Student: The target is a bacterial STAS domain-containing protein, and the binder is a nanobody, numbered sequentially along its chain. How does the starting design sit?

Target: MGGGRKFQACIFREAQKEMNFLVERKGNFLVIIYNSEFIADDTSEIKRSVYDNFDVKEVILDISGVKLVSTPSLGALLSIHKHCIQYDKKLTLVGLSPYIKEIFALTKLVRVFNIKESVEEVLNEAKNESIDSESKKS

Starting nanobody: QVQLVESGGGLVQPRGSLRLSCAASGFLSLFWEVSWYRQAPGKEREMVSTINFLRNSTNYSDSVKGRFTISRDNAKNTVYLHMNSLKPEDTAVYYCNAKRGSLNPWGQGTQVTVSS

Folding the sequences together gives this model.
Amino acid sequence: MGGGRKFQACIFREAQKEMNFLVERKGNFLVIIYNSEFIADDTSEIKRSVYDNFDVKEVILDISGVKLVSTPSLGALLSIHKHCIQYDKKLTLVGLSPYIKEIFALTKLVRVFNIKESVEEVLNEAKNESIDSESKKS
Amino acid sequence: QVQLVESGGGLVQPRGSLRLSCAASGFLSLFWEVSWYRQAPGKEREMVSTINFLRNSTNYSDSVKGRFTISRDNAKNTVYLHMNSLKPEDTAVYYCNAKRGSLNPWGQGTQVTVSS
């Protein structure tokens, strides 16, 4: 009955993994919503998602759920940034709390990252810039 | 930034049906959870139903289970509450709530009245 068909199960089986982030494509953007109060050891799956969406050149990482950052947290964010640069992608961070913004100012990370307020702000700005460029061509 | 607007409330007879809509000014598919709450006069606001996009699950309070269905339409950027077999005790203001990290917007509510 069950004999030698284990290979077929492997072909159609994907690992079901509970992720701490949501991933969506919105136009030319890969939007990643991080769902944890602390960001550190989860960066490999975020980087995998960025790589797997190789054709998307803009990445938005929403960390509005993050309440605390430590040196490992800053390292994790820098590692994601470096990964995006390696693959010629623009990373925009959004959703920083006032507390985290202050840490970024003190550590001068505001000069490293492109920081905006929200996913919606970034998406709306890109849409408006496209409309403005088309208007000017005429 | 994201605004939620409920609609579809009104006066309905017992055993009737209504469909509530929660529309978002932003992209609803980027929220990990959307919930319906309700508040009857003199009572505390209570959860009615939740749809969790991260875990692909739905949840219902015992008082509405089997009668209400929560669903979404990403193309219309809307979450629905399909209410069937309505009872007078379902009379309340119904609120939509969404959650993404610390962002937790609420709508202003829509009145549902089930006549006795």

Tutor: All structures and binding effects here are computed predictions, not measurements. The binder's CDR1 lies across the target's strands and reaches a helix, while CDR2 meets the stretch from Glu18 to Leu22. In CDR3, Arg100 forms salt bridges with the target's Asp62 and Glu120. This design is our first reference.

Student: What does the binder substitution p.Leu30Ile do in CDR1?

Tutor: It is expected to hurt. Leu30 packs against the target's Glu24, Lys26 and Val31, whereas the variant has no reliable pose. Isoleucine is similarly hydrophobic but branches nearer the backbone, so shape may matter here.

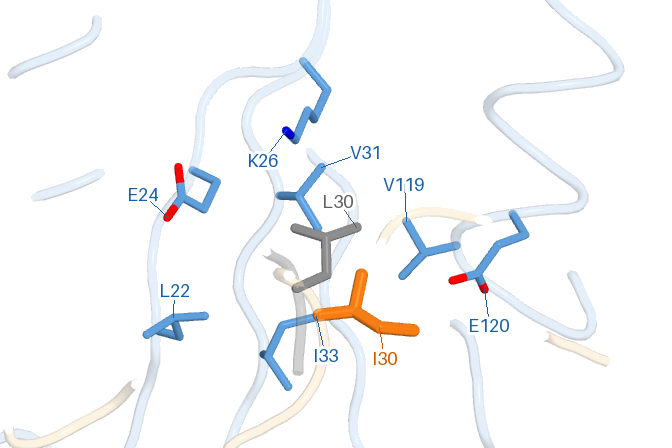
p.Leu30Ile overlaid on the earlier pose near target Glu24, Lys26 and Val31, with the old side chain gray, the new one orange and target residues blue. Throughout, dashed lines are the polar contacts of just the one model drawn; some don't hold up in repeat predictions, and the text doesn't count them.

Student: And p.Leu30Tyr with p.Trp32Phe, both in CDR1?

Tutor: The pair comes out behind in the prediction. Leu30's strand contacts and Trp32's packing on the target's Asn35 give way to an uncertain placement. Either substitution could be responsible.

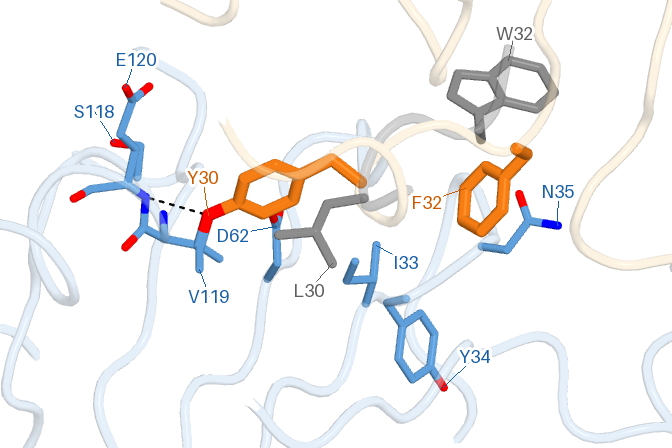
p.Leu30Tyr and p.Trp32Phe with target Ile33, Tyr34 and Asn35.

Student: What about p.Trp32Tyr with p.Leu54Ser in CDR2?

Tutor: That is inferior by the score. Both original residues touch the target's Asn35, and Leu54 also covers Phe21 and Leu22. Smaller, more polar replacements may bury less surface, but no dependable pose shows this.

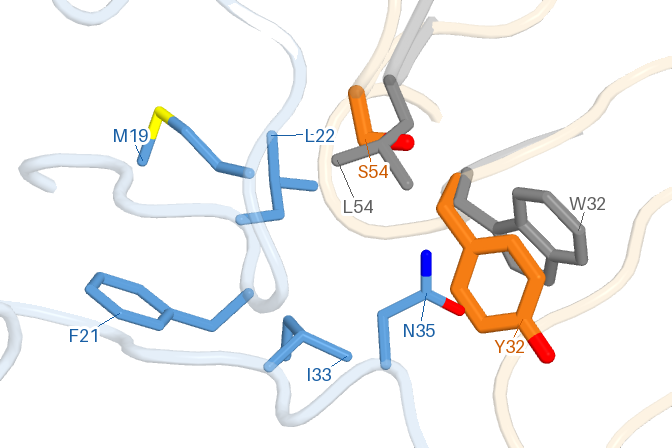
p.Trp32Tyr and p.Leu54Ser with target Phe21, Leu22 and Asn35.

Student: In CDR3, how do p.Gly101Phe and p.Ser102Asn fare?

Tutor: They are predicted to diminish binding. Gly101 grazes the target's Ser64 and Gly65, and Ser102 makes a backbone-to-backbone hydrogen bond with Ser64. Added bulk might disturb that approach, though the variant's position is unresolved.

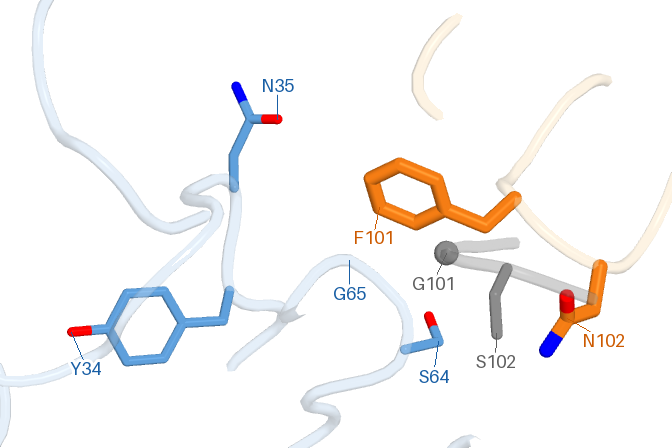
p.Gly101Phe and p.Ser102Asn with target Ser64 and Gly65.

Student: Suppose we combine p.Phe27Trp in CDR1 with p.Phe53Trp in CDR2?

Tutor: Together they are expected to hurt. Phe27 rests on the target's Lys26 and Leu123, while Phe53 only brushes Leu22. With both rings enlarged, no convincing pose emerges, and the contacts don't say why.

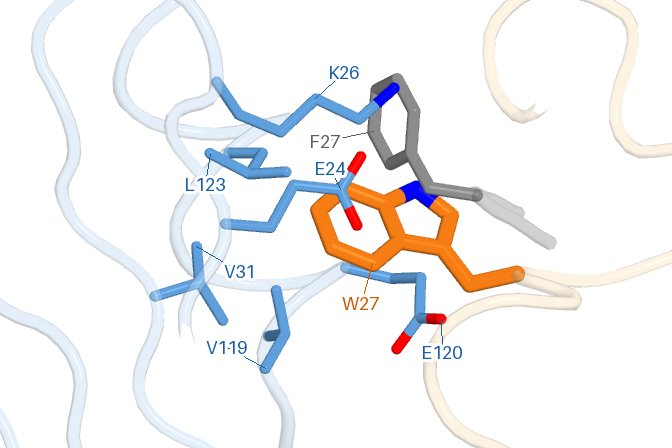
p.Phe27Trp with target Lys26, Glu120 and Leu123.

Student: What happens with p.Ser29Asp in CDR1 and p.Ser102Tyr in CDR3?

Tutor: They come out far ahead in the prediction and give us a new reference. Ser29's hydrogen bond to the target's Lys26 becomes a salt bridge, although Asp29 also lies against the like-charged Glu24. Tyr102 keeps the backbone bond to Ser64, packs on Ser64, Gly95, Leu96 and Ser97, and hydrogen-bonds to the Gly95 and Leu96 backbone. Elsewhere, the binder's Trp32 gains contact with Gly65, and its Arg55 a hydrogen bond to Asn20. Charge pairing and broader packing could both contribute.

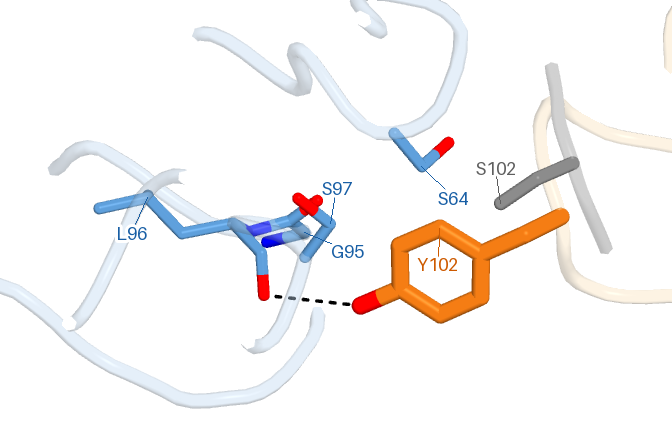
p.Ser102Tyr with target Ser64, Gly95, Leu96 and Ser97.

Student: And p.Phe27Trp alone, on that reference?

Tutor: It is predicted to boost binding, so it is carried forward. The larger ring retains the target's Lys26 and Leu123 and adds Glu120 and Asn124, plausibly benefiting from covering more helix. The earlier setback may reflect p.Phe53Trp or the different background.

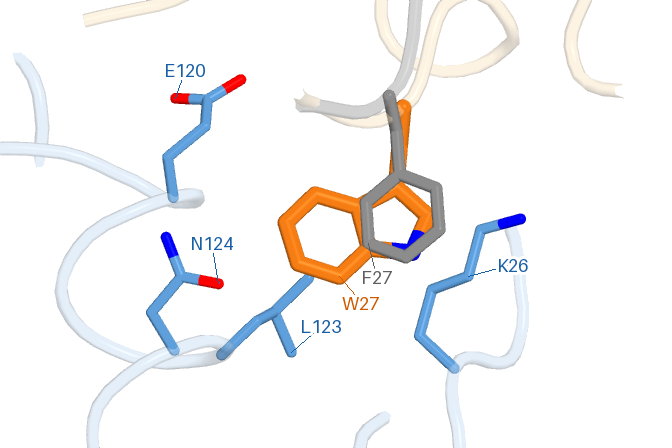
p.Phe27Trp with target Lys26, Glu120, Leu123 and Asn124.

Student: What of p.Phe31Ser in CDR1 with p.Arg55Glu in CDR2?

Tutor: That variant is far inferior by the score. Phe31 lightly touches the target's Leu22 and Glu120, and Arg55 hydrogen-bonds to the Met19 backbone. Glutamate cannot donate that bond and might repel Glu18, but the pose is unreliable and the effects are inseparable.

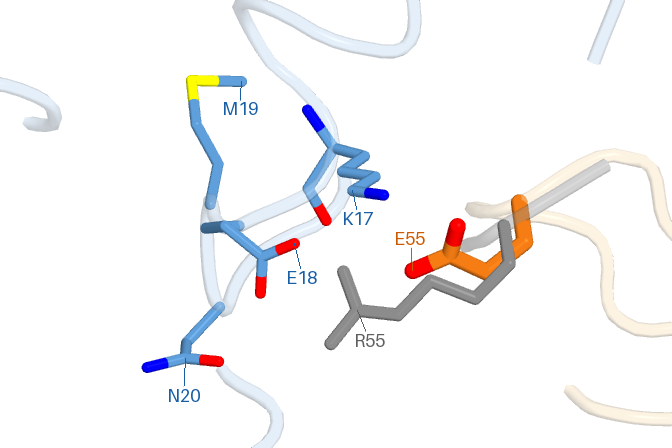
p.Arg55Glu overlaid on the earlier pose near target Glu18, Met19 and Asn20.

Student: How about p.Phe31Met with p.Leu54Gly?

Tutor: They are expected to hurt badly, and no trustworthy pose remains. Phe31 has little target contact to lose, though it might support its own loop. Glycine removes the side chain that Leu54 lays on the target's Phe21, Leu22 and Asn35, another possible cause.

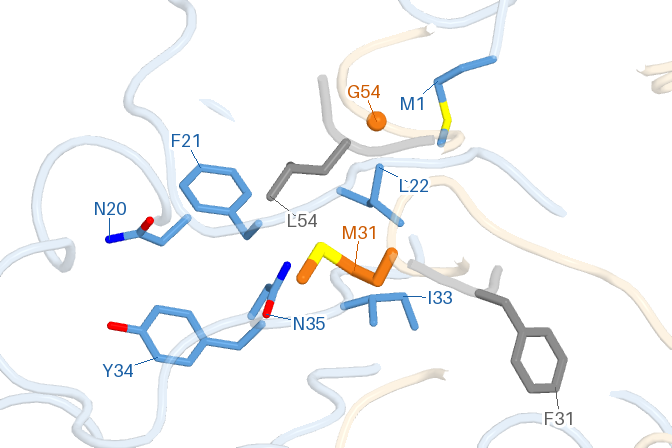
p.Leu54Gly and p.Phe31Met overlaid on the earlier pose near target Phe21, Leu22 and Asn35.

Student: What does p.Gly101Arg do in CDR3?

Tutor: It is predicted to diminish binding sharply. Glycine only skims the target's Ser64 and Gly65, yet with arginine the binder cannot be placed confidently. As with the earlier phenylalanine, space may be short, or the loop may need glycine's flexibility.

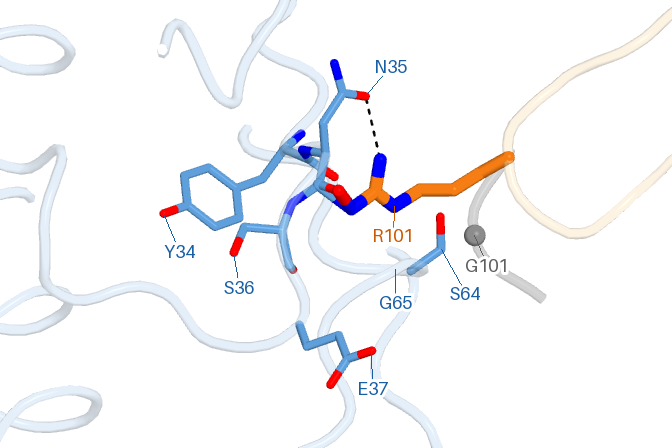
p.Gly101Arg with target Asn35, Ser64 and Gly65.

Student: And next door, p.Tyr102Lys?

Tutor: It comes out behind in the prediction. In the current reference, Tyr102 bonds to the target's Ser64 backbone and packs on Ser64 and Gly95. Lysine makes only glancing contact with Ser64 and Ser97, suggesting that a flat ring suits this patch better than a flexible, charged chain.

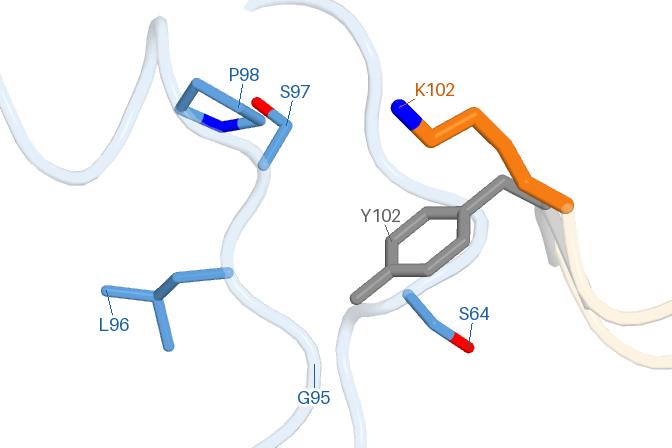
p.Tyr102Lys with target Ser64, Gly95 and Ser97.

Student: What about p.Leu30Gln with p.Asn56Ile in CDR2?

Tutor: By the score, they are far inferior, with no settled pose. Leu30 now packs on the target's Glu24, Lys26, Val31 and Ile33, while Asn56 has no consistent contact. A polar amide may suit that partly hydrophobic spot poorly, though p.Asn56Ile could also contribute.

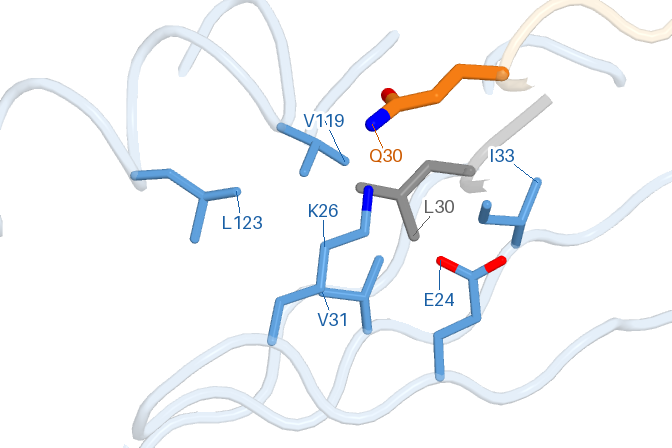
p.Leu30Gln with target Glu24, Lys26, Val31 and Ile33.

Student: How does p.Trp32Gln fare?

Tutor: It falls far behind in the prediction. Trp32 lies against the target's Asn35 and Gly65, whereas the glutamine variant finds no clear placement. Losing nonpolar surface is a plausible reason.

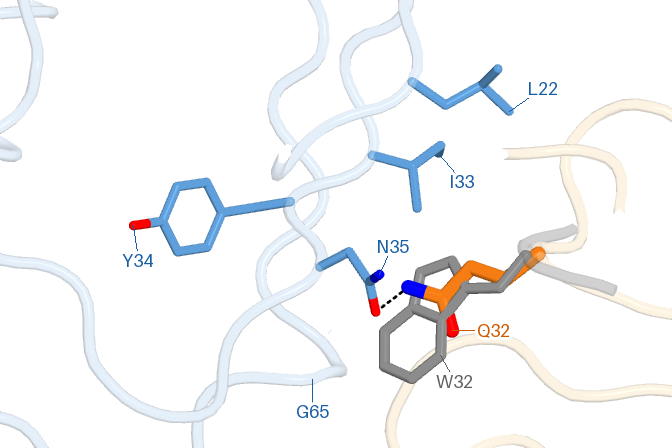
p.Trp32Gln with target Ile33, Asn35 and Gly65.

Student: And p.Trp32Ile with p.Tyr102Phe?

Tutor: This pair is predicted to boost binding greatly and becomes the reference. Ile32 keeps the target's Asn35 and trades Gly65 for Ile33, a natural hydrophobic partner. Phe102 preserves the Ser64 backbone bond and the packing on Ser64 and Gly95, while also reaching Leu96 and Ser97. Tyrosine's hydroxyl seems dispensable, but neither substitution can take sole credit.

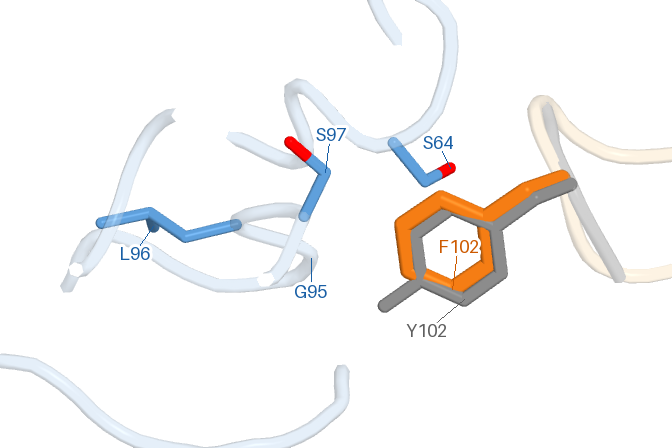
p.Tyr102Phe with target Ser64, Gly95, Leu96 and Ser97.

Student: What about p.Arg55Leu in CDR2 with p.Arg100Lys in CDR3?

Tutor: They are expected to hurt severely. Arg55 forms a salt bridge with the target's Glu18 and bonds to the Met19 backbone. Arg100 packs on Ile33, bridges Asp62 and Glu120, and has a backbone hydrogen bond to Ser64. Leucine drops the charge, and lysine lacks arginine's broad bonding group. Either could explain the loss of a credible pose.

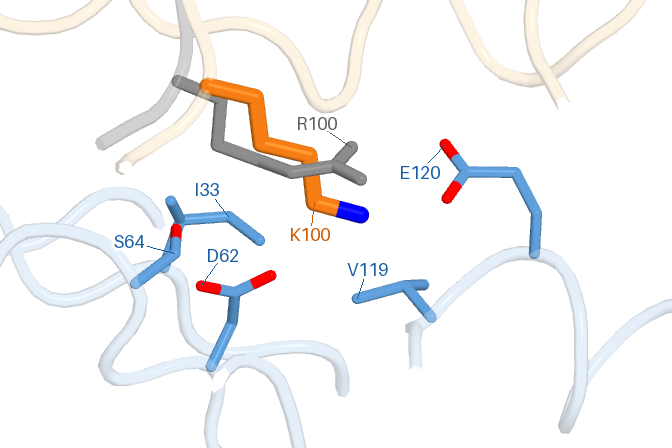
p.Arg100Lys overlaid on the earlier pose near target Asp62, Ser64 and Glu120.

Student: Which design is best overall?

Tutor: The one carrying p.Phe27Trp, p.Ser29Asp, p.Trp32Ile and p.Ser102Phe. It is far superior to the start by the score, with a confidently predicted interface.

Final nanobody: QVQLVESGGGLVQPRGSLRLSCAASGWLDLFIEVSWYRQAPGKEREMVSTINFLRNSTNYSDSVKGRFTISRDNAKNTVYLHMNSLKPEDTAVYYCNAKRGFLNPWGQGTQVTVSS

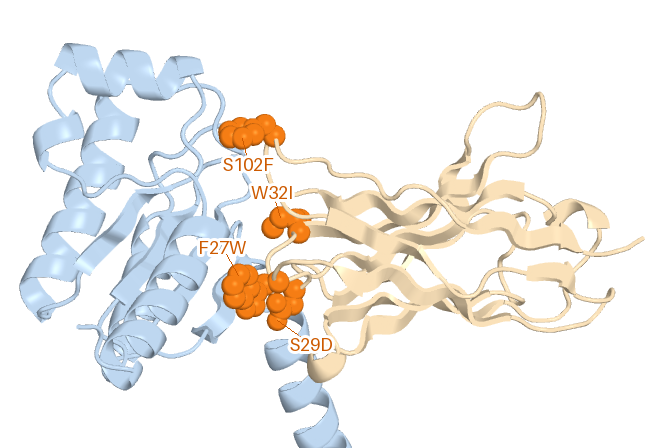
The final complex, with the target pale blue, the binder pale orange and side chains that differ from the start as orange spheres.

Student: So what does this target want from a binder?

Tutor: The predictions favor tryptophan at binder position 27 against the target's helix, leucine at 30 on its strands, glycine at 101, and an aromatic ring at 102 across Ser64 and Gly95 to Ser97. With support only from paired steps, they also favor Asp29 facing the target's Lys26, Ile32 against its Ile33, Leu54 by Phe21, and arginines at 55 and 100 meeting Glu18, Asp62 and Glu120. They argue against glutamine at 32, a large side chain at 101, lysine at 102, and replacing Leu30, even with isoleucine.